Substitutions in a nanobody designed against a clostridial oxidoreductase

The starting design was a 126-residue nanobody that laid its long CDR3 along an exposed strand of its target, an LLM class flavin-dependent oxidoreductase from Clostridia (possibly a single domain of it). All structures and binding effects described here are model predictions, not experimental findings.

Target: MTIKDEIKAKIISKGWTIKDVAAELEKRYNSSYSPENLSNKLRRGTIKYQEVKDIADIIGYKIEWIKKQ

Starting design: QVQLQESGGGLVAAGGSLRLSCAASGNSISDYLLGWYRQAPGKERELVASIAPDGFTDYADSVKGRFTISRDNAKNTVYLAMASLKPEDTAVYYCAALEDPTLVLVDEPTSNFDYWGQGTQVTVSS

Computed backbone of the complex, before any changes:
């Protein structure tokens, strides 16, 4: 499971909606960030690592490098 | 196993530039996360910059826009180009490596690099 797959699952499990996460990203980036755009990036795996880092912070996680099991 | 050896440290005037090198031996660095840490006297060691195998880079806020991490897998070497140096950048700089890295979500982060160099002193005079 990649971090991009993991963040998608964690958004749901922490009780966030894509709409609300996109709204928080819009505030952080001071630019438009639609829920559809976010949903497509998550589904296609085209989301950037910086975006994953920001989403993690929004929903109450941090990202960390570890040795692969 | 990988062994790391830093070089390129020294005394430099504020506003100046310096390039640190970290030569790796014993294994190829192509699949390693590589990082530069620094530790000033009486302070905790802090991450300055890191570069993942896929080229993703991350920087401490205090060095963004001034420092650049890069790697040359053919030379088995990682670099830290430091520009616009400030006295606050004075520290021992350490090269570090993490084998086979993956990025995960955590509740409480723990930083674990497996391999460390001996460090090189950077002194920025005011």
């Amino acid at each position: 499971m990649t971090i991009k797959d993991e963040i998608k699952a964690k958004i749901i499990s922490k009780g966030w909606t894509i709409k609300d996460v996109a709204a928080e990203l819009e505030k952080r980036y001071n630019s438009s960030y639609s829920p559809e755009n976010l949903s497509n990036k998550l589904r296609r795996g085209t989301i950037k690592y910086q975006e994953v880092k920001d989403i993690a912070d929004i929903i109450g996680y941090k990202i960390e490098w570890i040795k692969k099991q | 196993q990988v062994q790391l050896q830093e070089s390129g440290g020294g005394l430099v005037a504020a506003g100046g530039s310096l390039r640190l090198s970290c030569a790796a031996s014993g294994n190829s660095i192509s699949d390693y996360l590589l990082g530069w840490y620094r530790q000033a006297p009486g302070k905790e060691r802090e991450l300055v910059a890191s570069i993942a195998p896929d080229g993703f880079t991350d920087y401490a806020d205090s060095v963004k826009g001034r420092f650049t991490i890069s790697r040359d897998n053919a030379k088995n070497t990682v670099y830290l180009a430091m520009a616009s140096l400030k006295p606050e950048d004075t520290a021992v700089y350490y090269c570090a490596a993490l084998e086979d890295p993956t990025l995960v979500l955590v509740d409480e982060p723990t930083s674990n690099f497996d391999y460390w160099g001996q460090g090189t002193q950077v002194t920025v005079s005011s």

Numbering is sequential along each chain. Binder D100, T102, V104 and V106 paired backbone to backbone with target K68, I66, E64 and K62, respectively. Between them, binder L103 and L105 reached toward the target's helices, while binder L33, A52, F56, L98 and P101 gathered around target W65. Each step below modified the reference, meaning the best design up to that point, and all substitutions were in the binder.

The first step, D100->N, was predicted to make the nanobody bind about as well as before. Both residues formed the same backbone hydrogen bond with target K68, which suggested that the charge mattered little. The reference was kept.

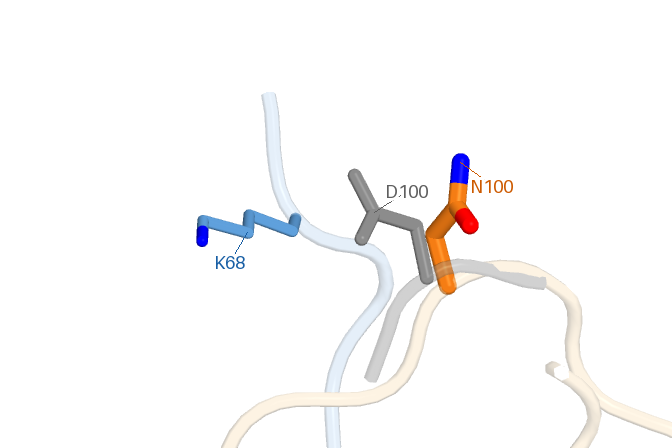
D100->N beside target K68, with the old side chain in gray, the new one in orange and target residues in blue. Only one of the repeated predictions is pictured each time, with dashes for its possible hydrogen bonds; a bond that most other predictions lack is treated as absent in the text.

Compared with the reference, the binder carrying A52->V and D58->I in CDR2 showed a loss of predicted affinity. Valine touched target W65 as alanine had. Isoleucine also met W65, but gave up the aspartate's salt bridge with target K53. That loss may have outweighed a new bridge between binder D114 and target K67, although neither substitution was tested alone.

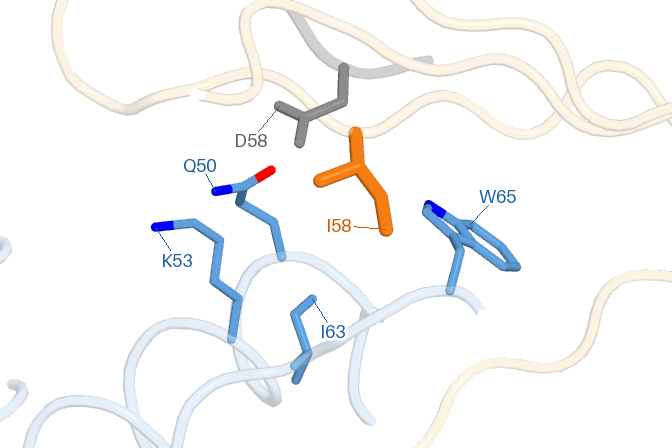
D58->I with target Q50, K53, I63 and W65.

Following L103->Y, the target was predicted to be bound far worse. Leucine had nestled among target I3, Y49, I63, E64 and W65, whereas the variant could not be placed reliably. This largely hydrophobic recess was probably too tight for a phenol ring.

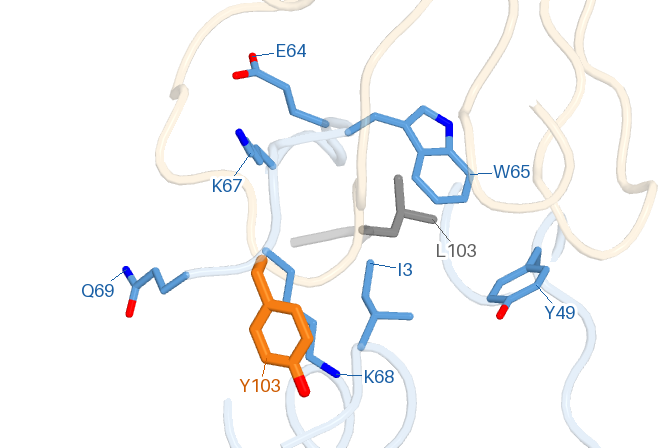
L103->Y overlaid on the reference pose, near target I3, Y49, E64 and W65.

Computed affinity after D100->Y with V106->W turned out far lower, and the binding mode became uncertain. The original residues had paired with target K68 and K62, at opposite ends of the strand. Either bulky aromatic might have disturbed that pairing.

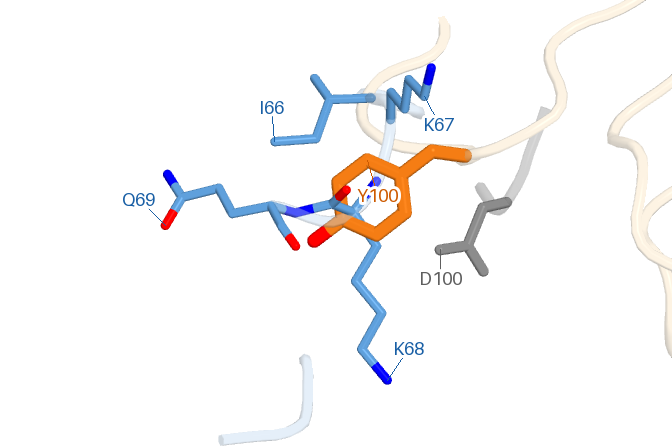
D100->Y overlaid on the reference pose, near target I66, K67, K68 and Q69.

A52->R with L103->Y was highly unfavorable for predicted binding. Both positions had bordered target W65, and no dependable complex emerged. Since the tyrosine alone had done similar damage, little could be learned about the arginine.

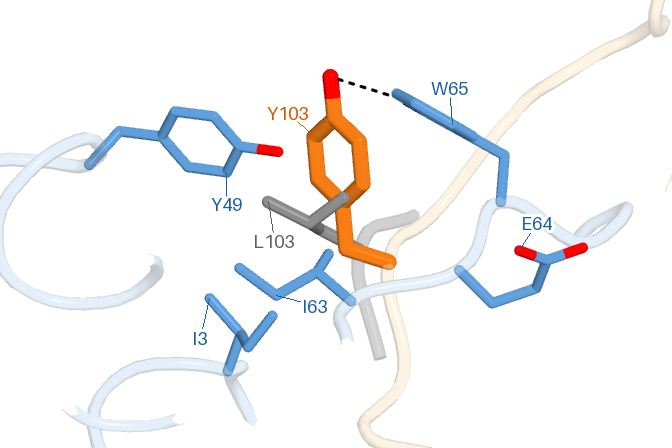
L103->Y with target I3, Y49, I63, E64 and W65.

V104->F made the nanobody bind far worse in the model, leaving its position unresolved. Valine had hydrogen-bonded to the backbone of target E64 and rested against I66. Its compact, beta-branched side chain favors strand geometry, and phenylalanine may have been too large here.

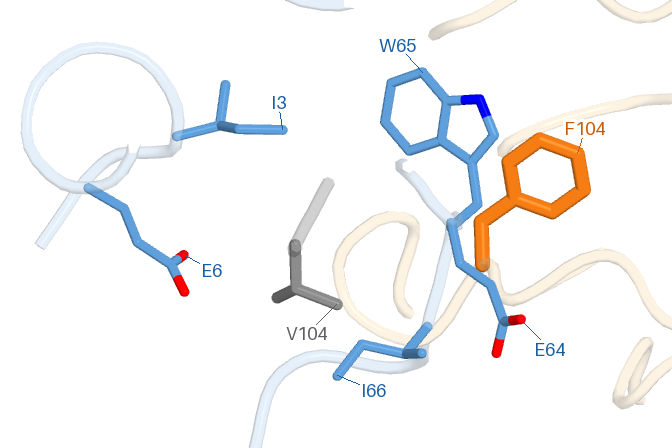
V104->F overlaid on the reference pose, near target E64, W65 and I66.

Relative to the reference, the binder with L33->T and V106->M showed a large drop in predicted affinity and had no convincing pose. Leucine, in CDR1, had covered target W65, and valine had lain against target K62 and E64. Less cover for the tryptophan or a looser strand could each have been responsible.

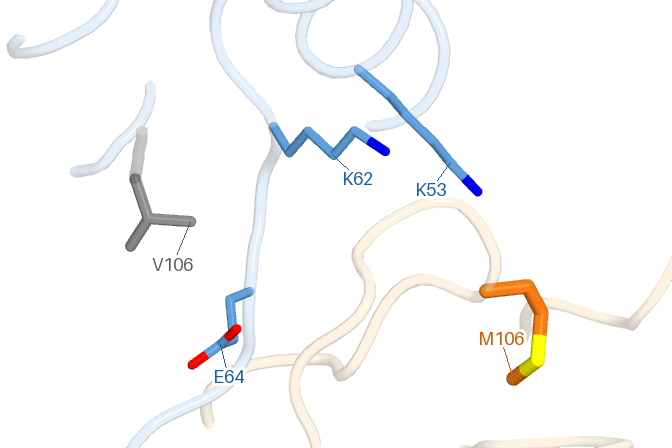
V106->M overlaid on the reference pose, near target K53, K62 and E64.

After V106->R alone, the target was expected to be bound far more weakly, with no trustworthy pose. The valine's site therefore seemed sensitive in its own right, perhaps because a long, flexible cation fitted poorly beside target K62.

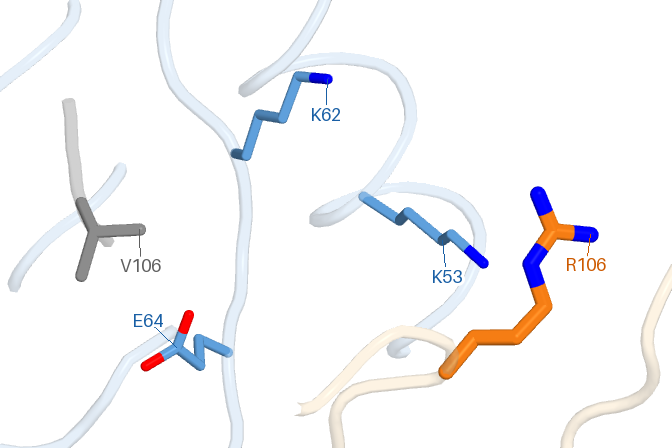
V106->R overlaid on the reference pose, near target K53, K62 and E64.

Predicted affinity following D114->V came out far lower, and the complex was poorly defined. The aspartate had only grazed target K67, so its contacts did not explain the size of the effect. It may have supported the shape of CDR3 or provided a useful nearby charge.

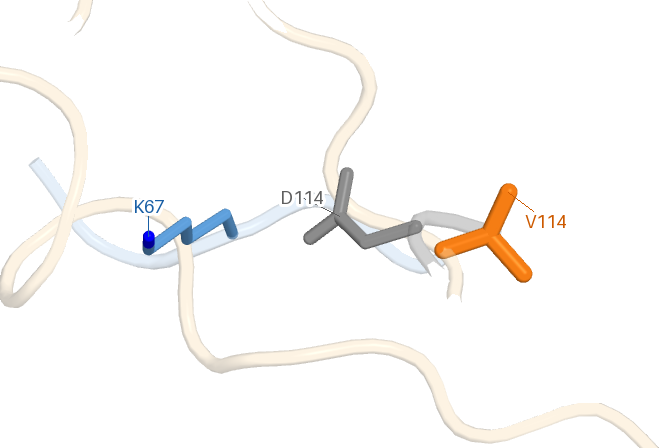
D114->V overlaid on the reference pose, near target K67.

L103->P was favorable for predicted binding and gave a new reference. Proline kept the contacts with target I3, Y49 and W65 but not those with I63 and E64. Nearby, binder L105 gained a hydrogen bond from its backbone to target E6, while binder V106 lost side-chain contact with target K62. Proline's small ring may have fixed the loop in a suitable shape without crowding the recess.

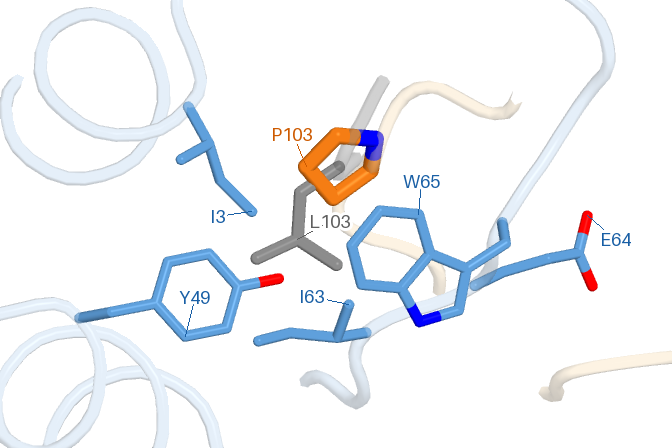
L103->P with target I3, Y49, I63, E64 and W65.

L105->N with V106->L made the nanobody a far poorer predicted binder that could not be docked with confidence. L105 had occupied a pocket lined by target I3, E6, I7, K10 and Y61, where a polar amide would be costly to bury. The simultaneous loss of the strand-pairing valine prevented a firm attribution.

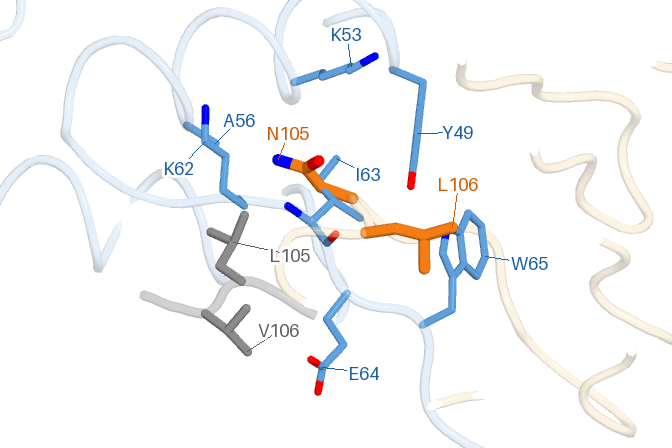
L105->N and V106->L overlaid on the reference pose, near target K62, I63 and E64.

Against the reference, the binder carrying L33->F and D107->E showed a gain in predicted affinity, and both substitutions were carried forward. Phenylalanine kept the contact with target W65, now between aromatic rings. Aspartate had merely brushed target G60, Y61 and K62, whereas the longer glutamate leaned on Y61 and reached target K14 to form a salt bridge. Binder D114 also bridged to target K67, while binder N112 lost a hydrogen bond to the W65 backbone. Either substitution could have supplied the benefit.

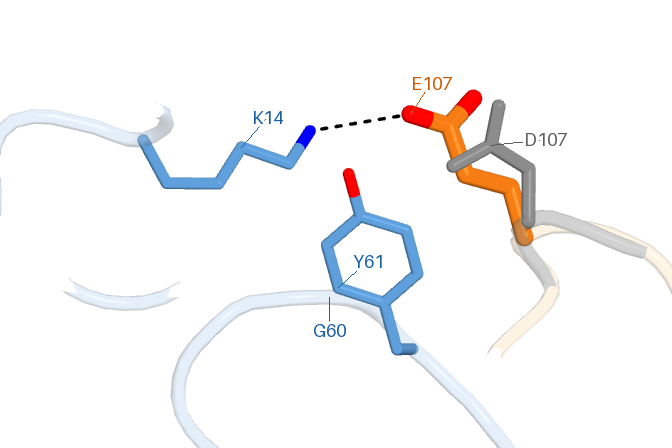
D107->E with target K14, G60 and Y61.

Following L105->V and P109->W, the target was predicted to be held far less well. Valine kept the hydrogen bond to target E6 but no longer reached I3 or I63. Tryptophan retained proline's contact with target K62 and added E64. An underfilled pocket or the loss of proline's rigidity could have accounted for the decline.

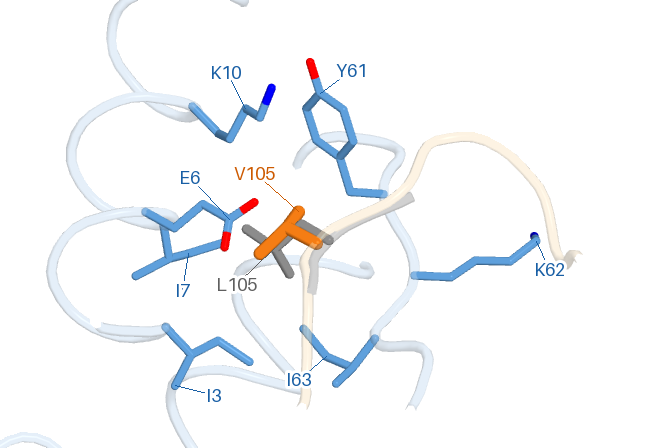
L105->V with target I3, E6, I7, K10, Y61 and I63.

Modelled affinity after L98->N with E107->R proved far lower, and no reliable arrangement was found. Leucine had lain across target W65, I66 and K67, and glutamate had paired with target K14. The step thus both made a hydrophobic contact polar and reversed a complementary charge.

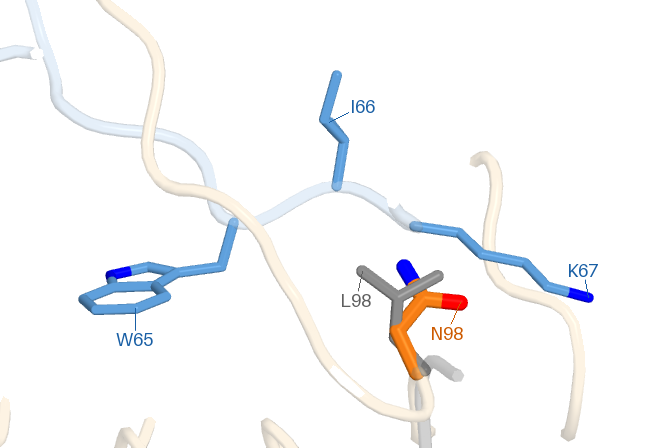
L98->N with target W65, I66 and K67.

L105->M was unfavorable for predicted binding. Methionine filled much the same pocket and reached target A56, but lost the contact with target I63 and the backbone's hydrogen bond to E6. Leucine's branched shape apparently mattered as well as its hydrophobicity.

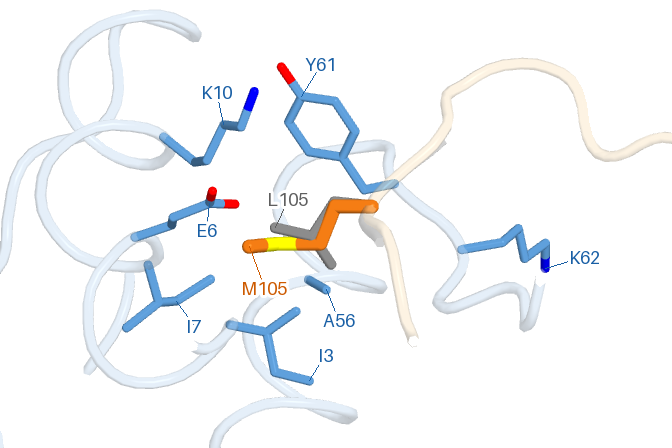
L105->M with target I3, E6, I7, K10, A56 and Y61.

L98->N by itself made the nanobody bind far worse in the prediction. Asparagine traded leucine's packing against target W65, I66 and K67 for a hydrogen bond to the W65 backbone. Binder T102 also lost side-chain contact with target I66, although binder D100 gained a salt bridge with target K68. The new polar interactions evidently did not replace the buried hydrophobic surface, and this substitution could have sufficed for the earlier decline with E107->R.

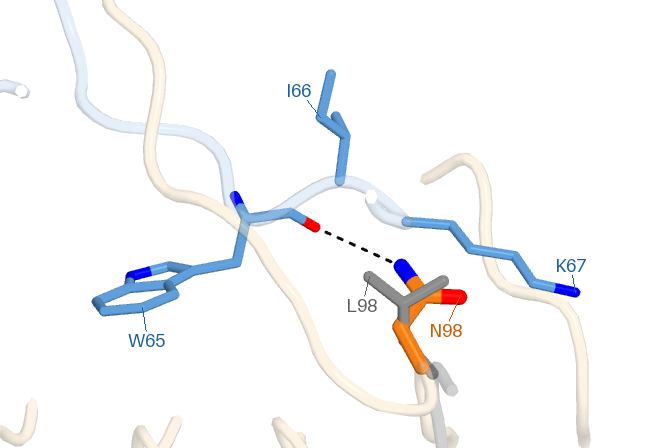
L98->N with target W65, I66 and K67.

In comparison to the reference, the binder with P103->Y and D114->Y showed a steep loss of computed affinity and no settled pose. Proline had touched target I3 and W65, and aspartate had bridged to target K67. The result matched the earlier losses with tyrosine at 103 and valine at 114.

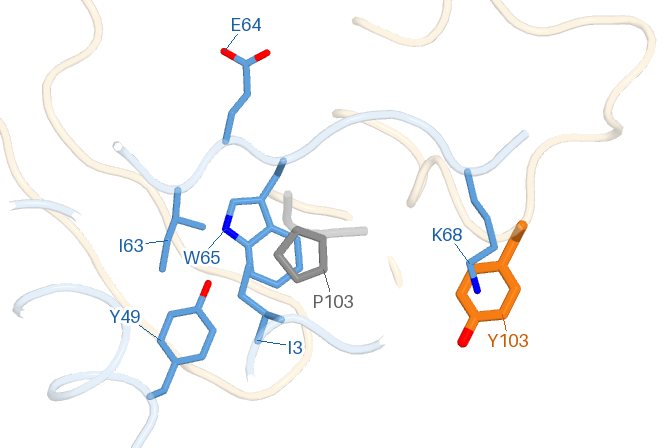
P103->Y overlaid on the reference pose, near target I3, Y49 and W65.

Following A52->S, the target was predicted to be bound better, and the variant became the reference. Serine touched target W65 just as alanine had, so the contacts did not explain the gain.

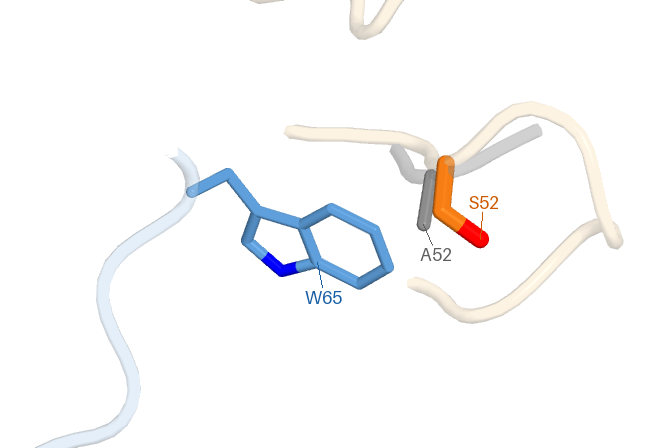
A52->S beside target W65.

Predicted affinity after F56->H with S111->Y turned out higher, and both were retained. Histidine preserved the contact with target Y49, and tyrosine kept serine's hydrogen bond from the backbone to target E64. The gains lay elsewhere: binder P53 met target W65, binder P109 met target E64, and binder T110 formed a hydrogen bond with E64. The loops may have settled more closely, though neither substitution could be credited alone.

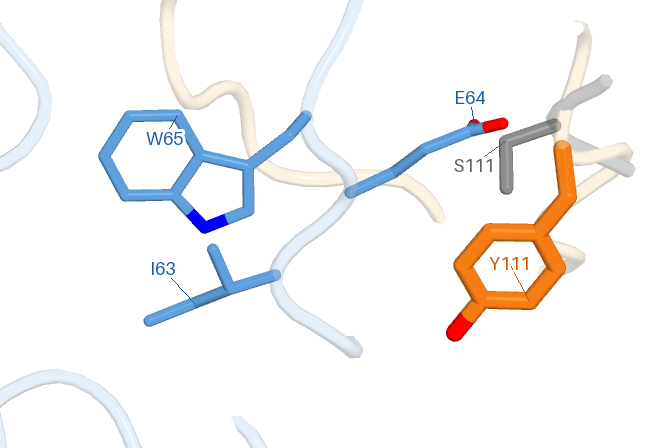
S111->Y with target I63, E64 and W65.

This variant was the best overall. It combined L33->F, A52->S, F56->H, L103->P, D107->E and S111->Y, had a confidently modelled interface, and was predicted to bind far better than the starting design.

Final design: QVQLQESGGGLVAAGGSLRLSCAASGNSISDYFLGWYRQAPGKERELVASISPDGHTDYADSVKGRFTISRDNAKNTVYLAMASLKPEDTAVYYCAALEDPTPVLVEEPTYNFDYWGQGTQVTVSS

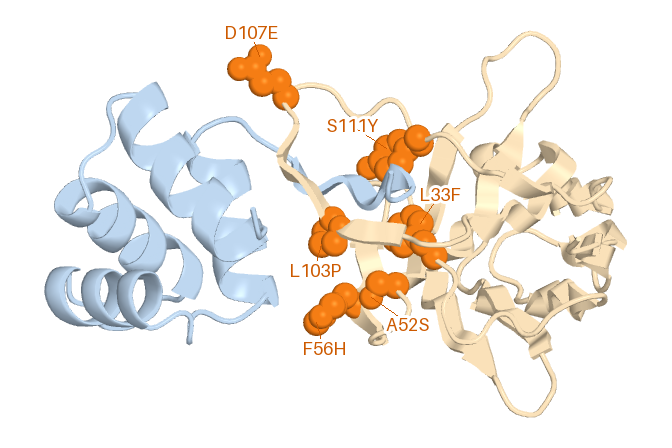
The final complex, with the target in pale blue, the binder in pale orange and side chains that differ from the start as orange spheres.

Taken together, the predictions favored a CDR3 paired with the target strand from K62 to K68, with compact valines at binder positions 104 and 106, proline at 103 and leucine in the neighboring pocket at 105. Target W65 was best enclosed by hydrophobic L98 and a small serine at 52, with phenylalanine at 33 in the best design. That design also set acidic binder residues D58, E107 and D114 against target K53, K14 and K67, whereas the charge at 100 appeared dispensable. The predictions argued against aromatic bulk at 103 or 104, long side chains at 106, a polar residue at 98, and replacing L105 or D114.